# Redesigning a minibinder for a Polyangiaceae Hsp20 protein

The target was an Hsp20/alpha crystallin family protein from Polyangiaceae.

Target sequence: MLNVEQAIAEVASVYQSLTGRAIKPGRYELPPEVDPASHAESHYRQFKALLEQKARVAVDPRGKGGETPLPPPVDVVELEREVRVMVDVPGCPREQLAVSVTGDALTIRGERGASRSLAGMMRLEERRKGPILRTIALPPRARREGIEATLRDGVLTIAIPTDGQGNDATEVPIDVK

Starting binder: MEELLKFILKILDKFKNKDSEELRNAKKYTKVMLEYYRKNGEDIIYEMESFLPYIFYVMRKLQ

Folding the sequences together gives this model.
Amino acid sequence: MLNVEQAIAEVASVYQSLTGRAIKPGRYELPPEVDPASHAESHYRQFKALLEQKARVAVDPRGKGGETPLPPPVDVVELEREVRVMVDVPGCPREQLAVSVTGDALTIRGERGASRSLAGMMRLEERRKGPILRTIALPPRARREGIEATLRDGVLTIAIPTDGQGNDATEVPIDVK
Amino acid sequence: MEELLKFILKILDKFKNKDSEELRNAKKYTKVMLEYYRKNGEDIIYEMESFLPYIFYVMRKLQ
């Protein structure tokens, strides 16, 4: 008989061994009005779309390390009249972030990890550094105008109104406040 | 990382007596992660941290 809690603990332990990062084996919480099967299908589709998007814009992953941009973590929330995108970019200065919309894609670019001038021996180095690239598919009704982006406490929040007609290839840069 | 994803697939395969859309989607998701890892190497940490809590949810639901 499968012991689910033991299997979860083993997976989390192996992940921590591989990455140094902890995943709490806790309960995944759904909003109360969401059908779990529909949520699971939507999550899978969004994740697959994001992976395909990364493959299209990433440089050759067989190239040298440090040249491949790392995608930052993202939450996407669909609200009544906007889509809100929240991107974890700790340590990325505002001046190193670029946000733009091209066609039906939102693109976040940046550079994380300023040049180090410390004299010493690196004893542990786990922080994510280097270039950032993330591309997120927008819904068809996403408006190209009125998009706002703010950076606060290492989180880039992008608010995209959803009452428009997204249909052209012109890149629209978005000022990060 | 590849061996961990294969291990997760083996765990999900032990629920064969449960016919649910959540299980099918969890298996699809795991296979997509494995394929992506094979193409891109160790650059899946952020994706894994969204993936693993979802997989744990499915395992508990099917328990």
């Amino acid at each position: 008989m499968l012991n689910v809690e033991q299997a979860i603990a083993e997976v989390a332990s192996v992940y921590q061994s591989l990455t140094g990062r902890a995943i709490k084996p806790g309960r995944y919480e759904l909003p109360p009005e969401v059908d779990p099967a529909s949520h699971a299908e939507s999550h899978y589709r969004q994740f697959k779309a994001l992976l395909e998007q990364k493959a299209r814009v990433a440089v050759d992953p067989r190239g040298k390390g440090g040249e491949t941009p790392l995608p930052p973590p993202v939450d996407v929330v669909e609200l009544e009249r906007e889509v809100r995108v929240m991107v974890d970019v700790p340590g990325c200065p505002r001046e190193q972030l670029a946000v733009s919309v091209t066609g039906d894609a939102l693109t976040i670019r940046g550079e994380r990890g300023a040049s180090r001038s410390l004299a010493g021996m690196m004893r542990l180095e786990e922080r994510r550094k280097g270039p950032i690239l993330r591309t997120i598919a927008l819904p068809p009704r996403a408006r190209r105008e009125g998009i706002e982006a703010t950076l606060r406490d290492g989180v880039l929040t992008i608010a995209i109104p959803t009452d428009g007609q997204g249909n052209d290839a012109t890149e629209v840069p978005i000022d990060v406040k | 990382m590849e061996e961990l994803l294969k291990f997760i697939l083996k765990i999900l395969d032990k629920f064969k007596n449960k016919d649910s859309e959540e299980l099918r989607n969890a298996k699809k998701y795991t296979k997509v992660m494995l394929e992506y890892y094979r193409k891109n190497g160790e650059d899946i940490i952020y994706e894994m941290e969204s993936f693993l809590p979802y997989i744990f949810y499915v395992m508990r639901k099917l328990q």

All structures and outcomes here were computed rather than measured, with each sequence change judged by how a prediction model rated the interface.

1. The first candidate combined F7K and I45E, and ranked about the same as the starting binder. Both new side chains formed salt bridges, K7 with target E10 and E45 with target R21. However, position 7 lost its contact with target V11, and position 45 its backbone hydrogen bond to target Y15. Gains and losses may have cancelled, and neither substitution was kept.

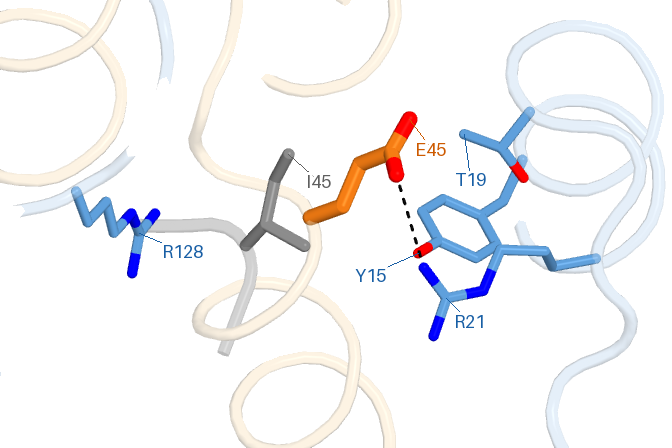
I45E near target Y15, T19 and R21, with the old side chain gray, the new one orange and target residues blue. Dashes in these pictures mark polar contacts in a single prediction; the description keeps to bonds found in a majority of the models.

2. With L4H and E49L, the modelled interface was essentially unchanged. H4 kept the leucine's target neighbours, V11, V14, Y15 and L18, and added a hydrogen bond to the Y15 backbone. L49 still touched target Y15 but gave up the glutamate's hydrogen bond to it and the salt bridge with target R21. The binder also shifted, and the starting design stayed.

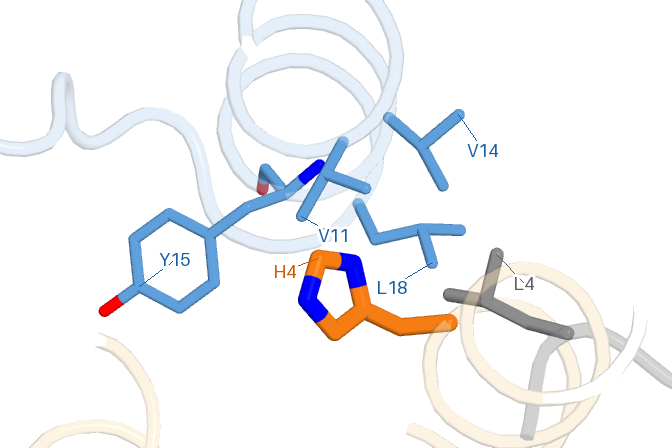
L4H among target V11, V14, Y15 and L18.

3. K28E and K61I left the ranking much as it was. E28 lay against target Y44, as the lysine had, and added a hydrogen bond to it. Position 61 made no lasting contact with either side chain. Both substitutions were dropped.

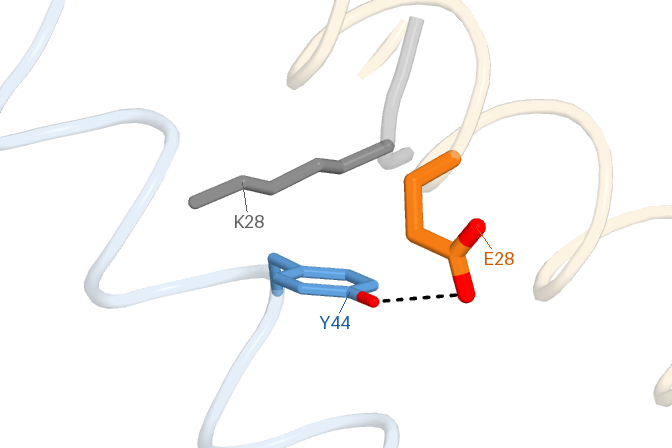
K28E beside target Y44.

4. Y29A with K39I was predicted to bind about as well as the starting design, which remained in place. A29 still touched target Y44 but no longer reached F47, while I39 only grazed target K54. The large ring at binder position 29 seemed dispensable here.

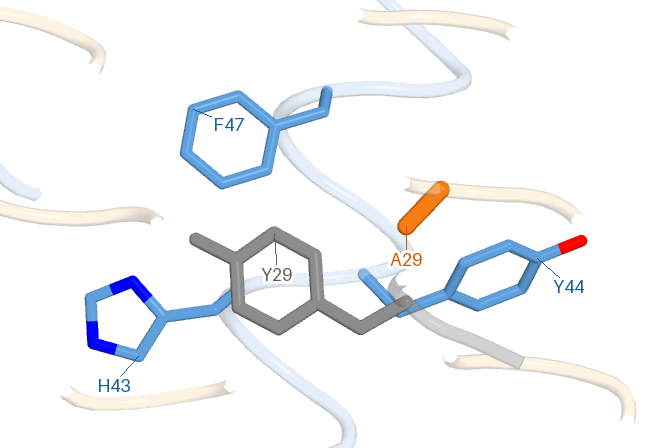
Y29A near target H43, Y44 and F47.

5. R60Q made no real difference to the modelled interaction and was not kept. Glutamine preserved the contact with target I8 but lost the salt bridge to target E5, suggesting that this charge pair contributed little.

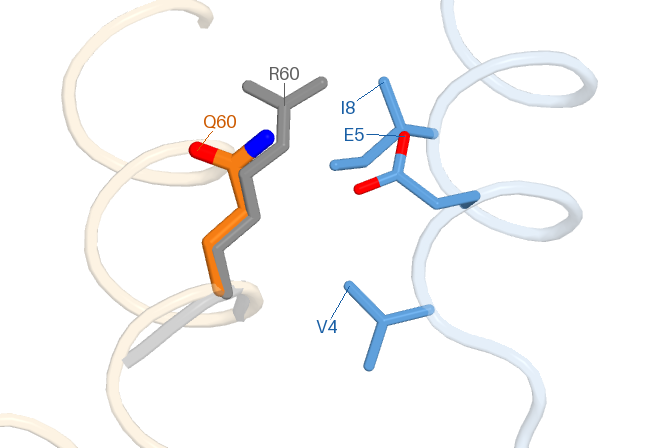
R60Q near target V4, E5 and I8.

6. Pairing E21I with F56P gave a similar ranking, so the starting design stood. Position 21 stayed off the interface. P56 kept target I8 and exchanged V11 for Y28 as the binder shifted. Proline usually strains a helix, and the contacts do not explain why it was tolerated.

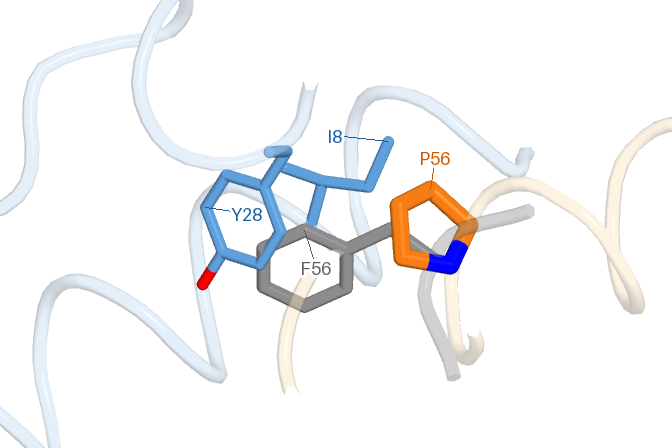
F56P with target I8 and Y28.

7. With N40Y and M59F, the modelled interface improved. N40 had made no stable contact, whereas Y40 rested against target L51 and K54. F59 settled against target I8, which the methionine had only brushed. Both rings plausibly covered more nonpolar surface, though their contributions could not be separated. This became the best design so far.

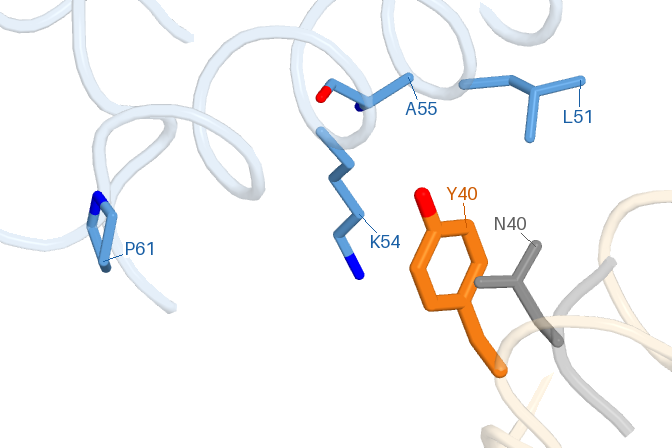
N40Y near target L51, K54 and A55.

8. Adding E21K and S50F made the modelled interaction stronger, and both were carried forward. F50 gave up the serine's hydrogen bond to target H43 but stayed against that residue and reached target A137, L138 and P139. Position 21 remained out of contact, so covering this largely nonpolar patch is the likelier explanation, although F50 was not tested alone.

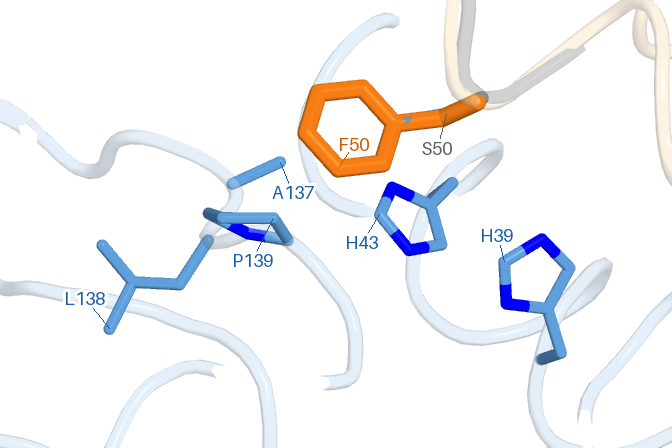
S50F among target H43, A137, L138 and P139.

9. The candidate with Y36W and Q63F ranked worse. Y36 had touched target F47, L50, L51 and K54, hydrogen bonding to the last. W36 retained only a contact with K54, while F63 touched target V4 just as the glutamine had. The bulkier tryptophan probably fitted poorly along the target helix.

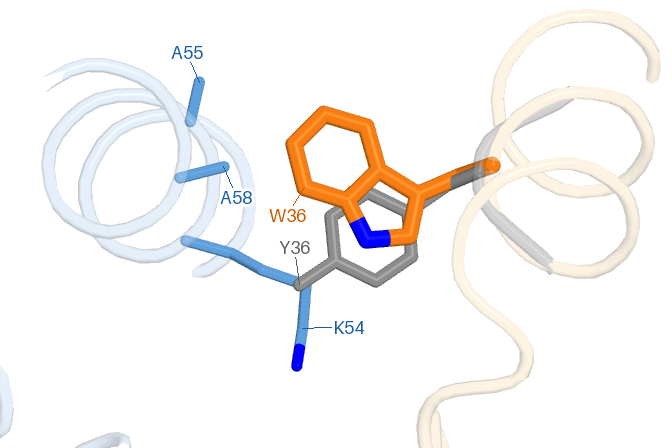
Y36W near target K54, A55 and A58.

10. L52F and F56I together were predicted to bind worse. F52 kept target Y15 and I23 and added V11, but I56 lost V11 and I23, holding only I8. Moving the ring from one position to the other may have filled this hydrophobic surface less well, though either substitution could be responsible.

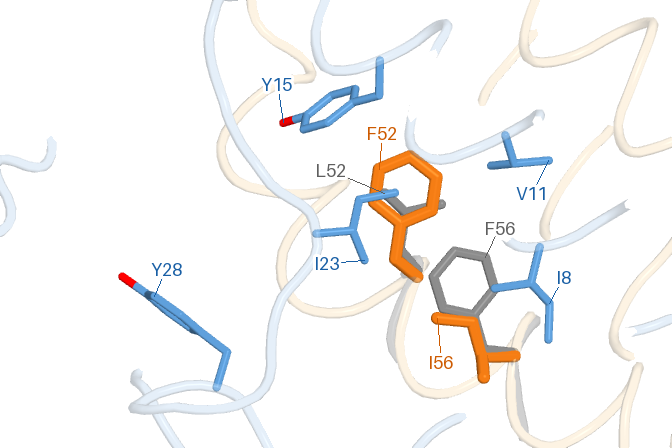
L52F and F56I against target I8, V11, Y15 and I23.

11. N25Q ranked better and joined the best design so far. The asparagine had only skimmed target A37 and E41, whereas glutamine lay against E41 and hydrogen bonded to it. Its extra methylene probably brought the amide within reach of the carboxylate.

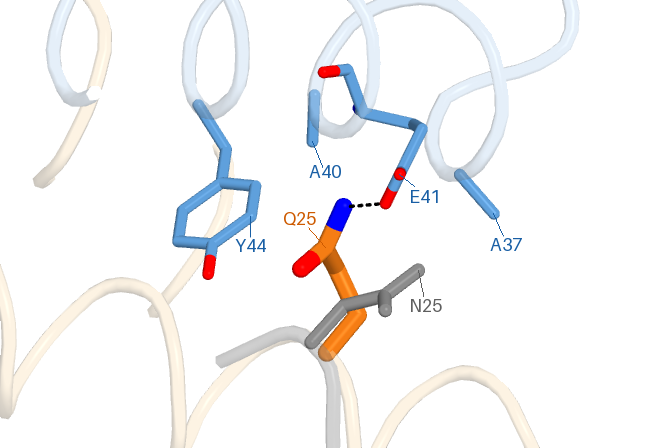
N25Q near target A37, A40, E41 and Y44.

12. Under K39I and E42Q, the modelled interface deteriorated sharply. I39 made only a glancing contact with target L51, and position 42, in a binder loop, had no steady contact before or after. Elsewhere, binder Y36 lost its hydrogen bond to target K54, and binder Y46 lost target Y28 and its hydrogen bond to the A137 backbone. The effect was presumably indirect.

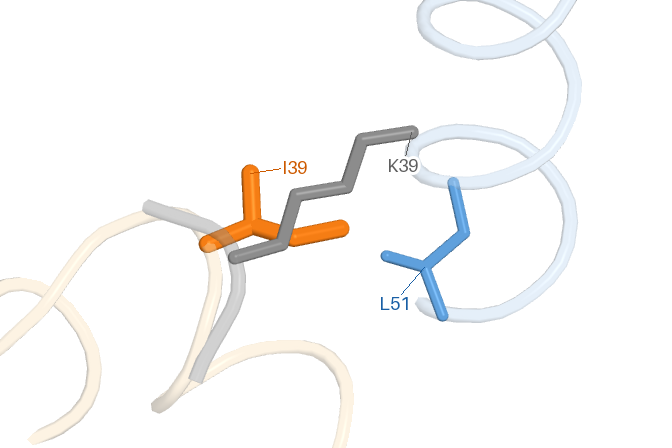
K39I near target L51.

13. I8V and F15L left the modelled interaction about level. The smaller side chains kept the same partners, V8 with target V11 and L15 with target L2. These positions seemed to tolerate less bulk, but the substitutions were not adopted.

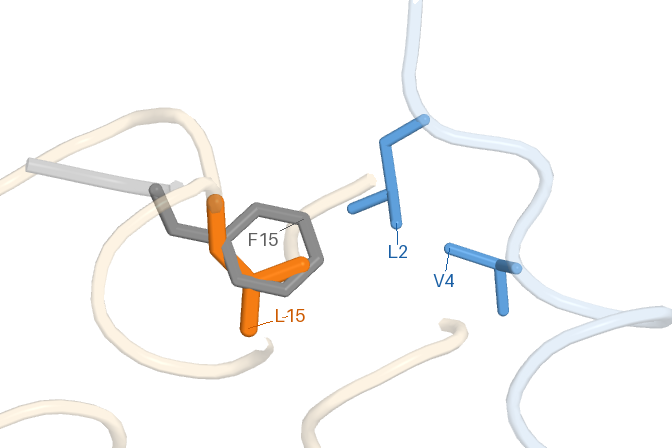
F15L near target L2 and V4.

14. Y29I weakened the modelled interaction. Isoleucine kept target Y44 and added A40, but binder Q25 no longer nestled against target E41, and binder Y36 lost its hydrogen bond to target K54. Since alanine had been tolerated in an earlier background, the trouble may have been isoleucine's branched shape rather than the missing ring.

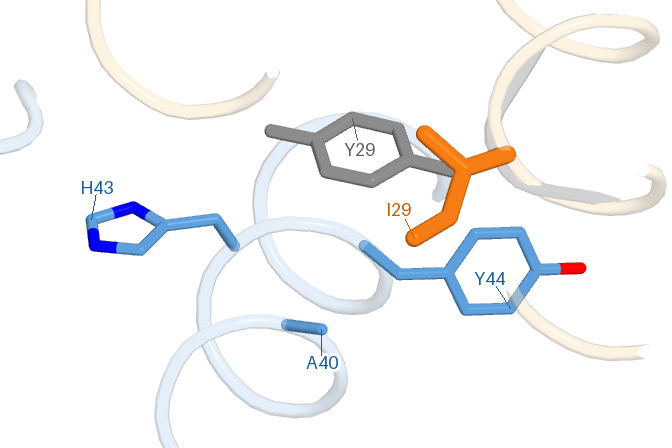
Y29I near target A40, H43 and Y44.

15. P53S ranked far worse. The proline had hardly reached target I23, and serine gained a contact with target Y28. However, binder Y46 lost both Y28 and its hydrogen bond to the target A137 backbone, and binder F50 lost target L138. Proline may have shaped the third helix so that these rings sat well.

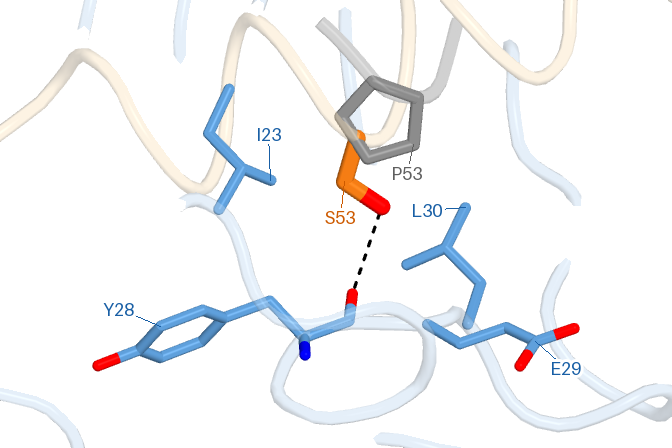
P53S near target I23, Y28, E29 and L30.

16. With L52V, the binder was predicted to bind worse. Leucine had spanned target Y15 and I23, while the shorter valine reached only I23. Length probably mattered here, although the earlier loss with L52F and F56I gave no sign that more bulk would help.

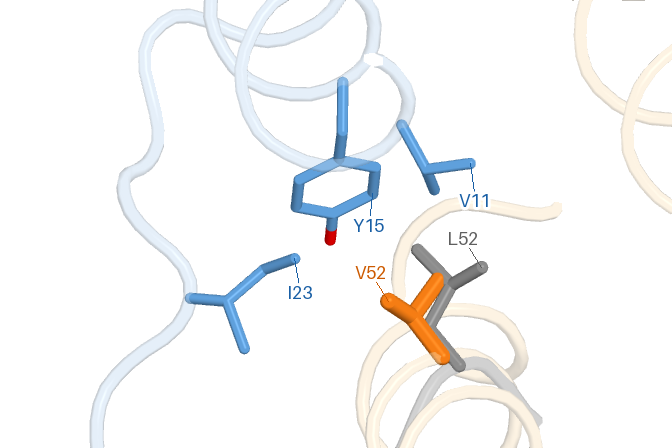
L52V near target V11, Y15 and I23.

17. E42Q and E47Y made the modelled interaction much weaker. Y47 kept the glutamate's contact with target F47 and added L50, but binder V32 lost target F47 and K48, so the ring may have crowded that patch. Q42 again stayed off the interface. Its presence in this large drop and in candidate 12 made it a suspect too, though it was never isolated.

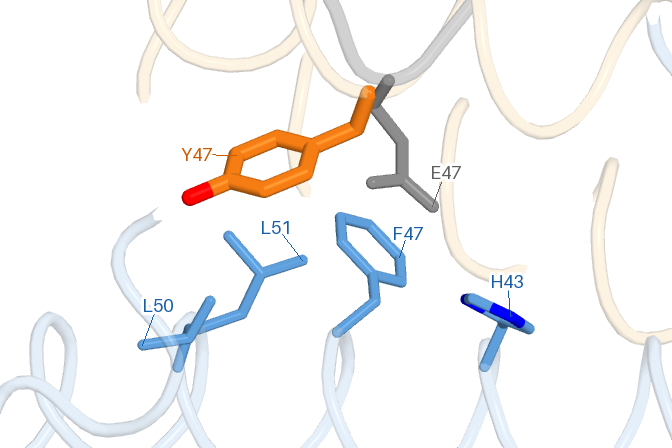
E47Y near target H43, F47, L50 and L51.

18. The combination of M1Y and F50Y ranked much worse. Y1 made fuller contact with target L18 and T19 than the methionine had. Y50 hydrogen bonded to the backbone of target L138 and reached D104 and P140, but left Y28 and A137. Binder Y46 also lost target Y28, V76 and its hydrogen bond to A137. The added hydroxyl may have displaced both rings, although M1Y could share the blame.

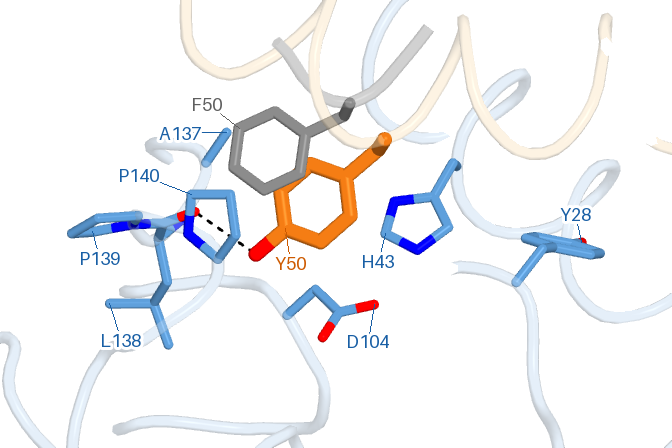
F50Y among target Y28, H43, D104, A137, L138 and P140.

19. With Q25M and Y40T, the modelled interface deteriorated. M25 touched target A40, E41 and Y44 but lost the hydrogen bond to E41, and binder K28 lost its salt bridge to the same residue. T40 kept target K54 but no longer reached L51. Either change could explain the decline.

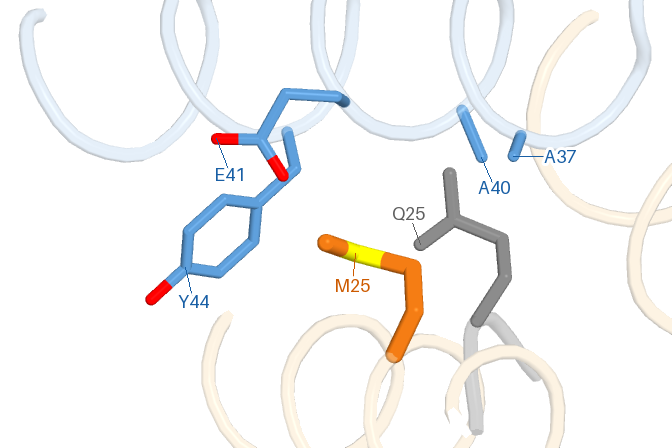
Q25M near target A37, A40, E41 and Y44.

The best design overall was candidate 11, which carried E21K, N25Q, N40Y, S50F and M59F. It ranked far better than the starting binder, and its interface was predicted with confidence.

Final binder: MEELLKFILKILDKFKNKDSKELRQAKKYTKVMLEYYRKYGEDIIYEMEFFLPYIFYVFRKLQ

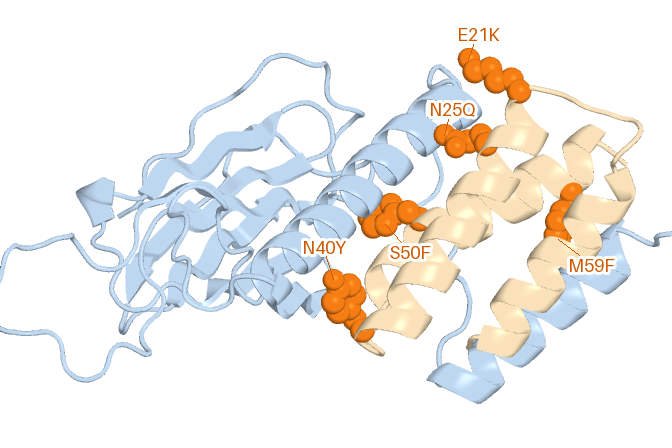
The final complex, with the target pale blue, the binder pale orange and side chains that differ from the start as orange spheres.

The predictions favor a largely hydrophobic binding face with a few well-placed polar groups. Binder L4, L52, F56 and F59 covered the target's first helix around I8, V11 and Y15, with leucine preferred over valine at 52. Along the target helix bearing F47, L51 and K54, the favored arrangement was binder V32 with tyrosines at 36 and 40. Binder Y46 and F50 supplied rings for the patch around target Y28 and A137, and Y46 lost its hydrogen bond to A137 in several of the largest drops. Target E41 was best served by a hydrogen bond donor long enough to reach it, glutamine at binder position 25.

The predictions argue against serine in place of binder P53 and against isoleucine at 29. On the less certain evidence of paired substitutions, they also discourage tryptophan at 36, tyrosine at 47 or 50, and glutamine at 42. Extra salt bridges or hydrogen bonds were no guarantee of a better ranking, and a new contact was a poor trade when neighbouring binder residues lost theirs.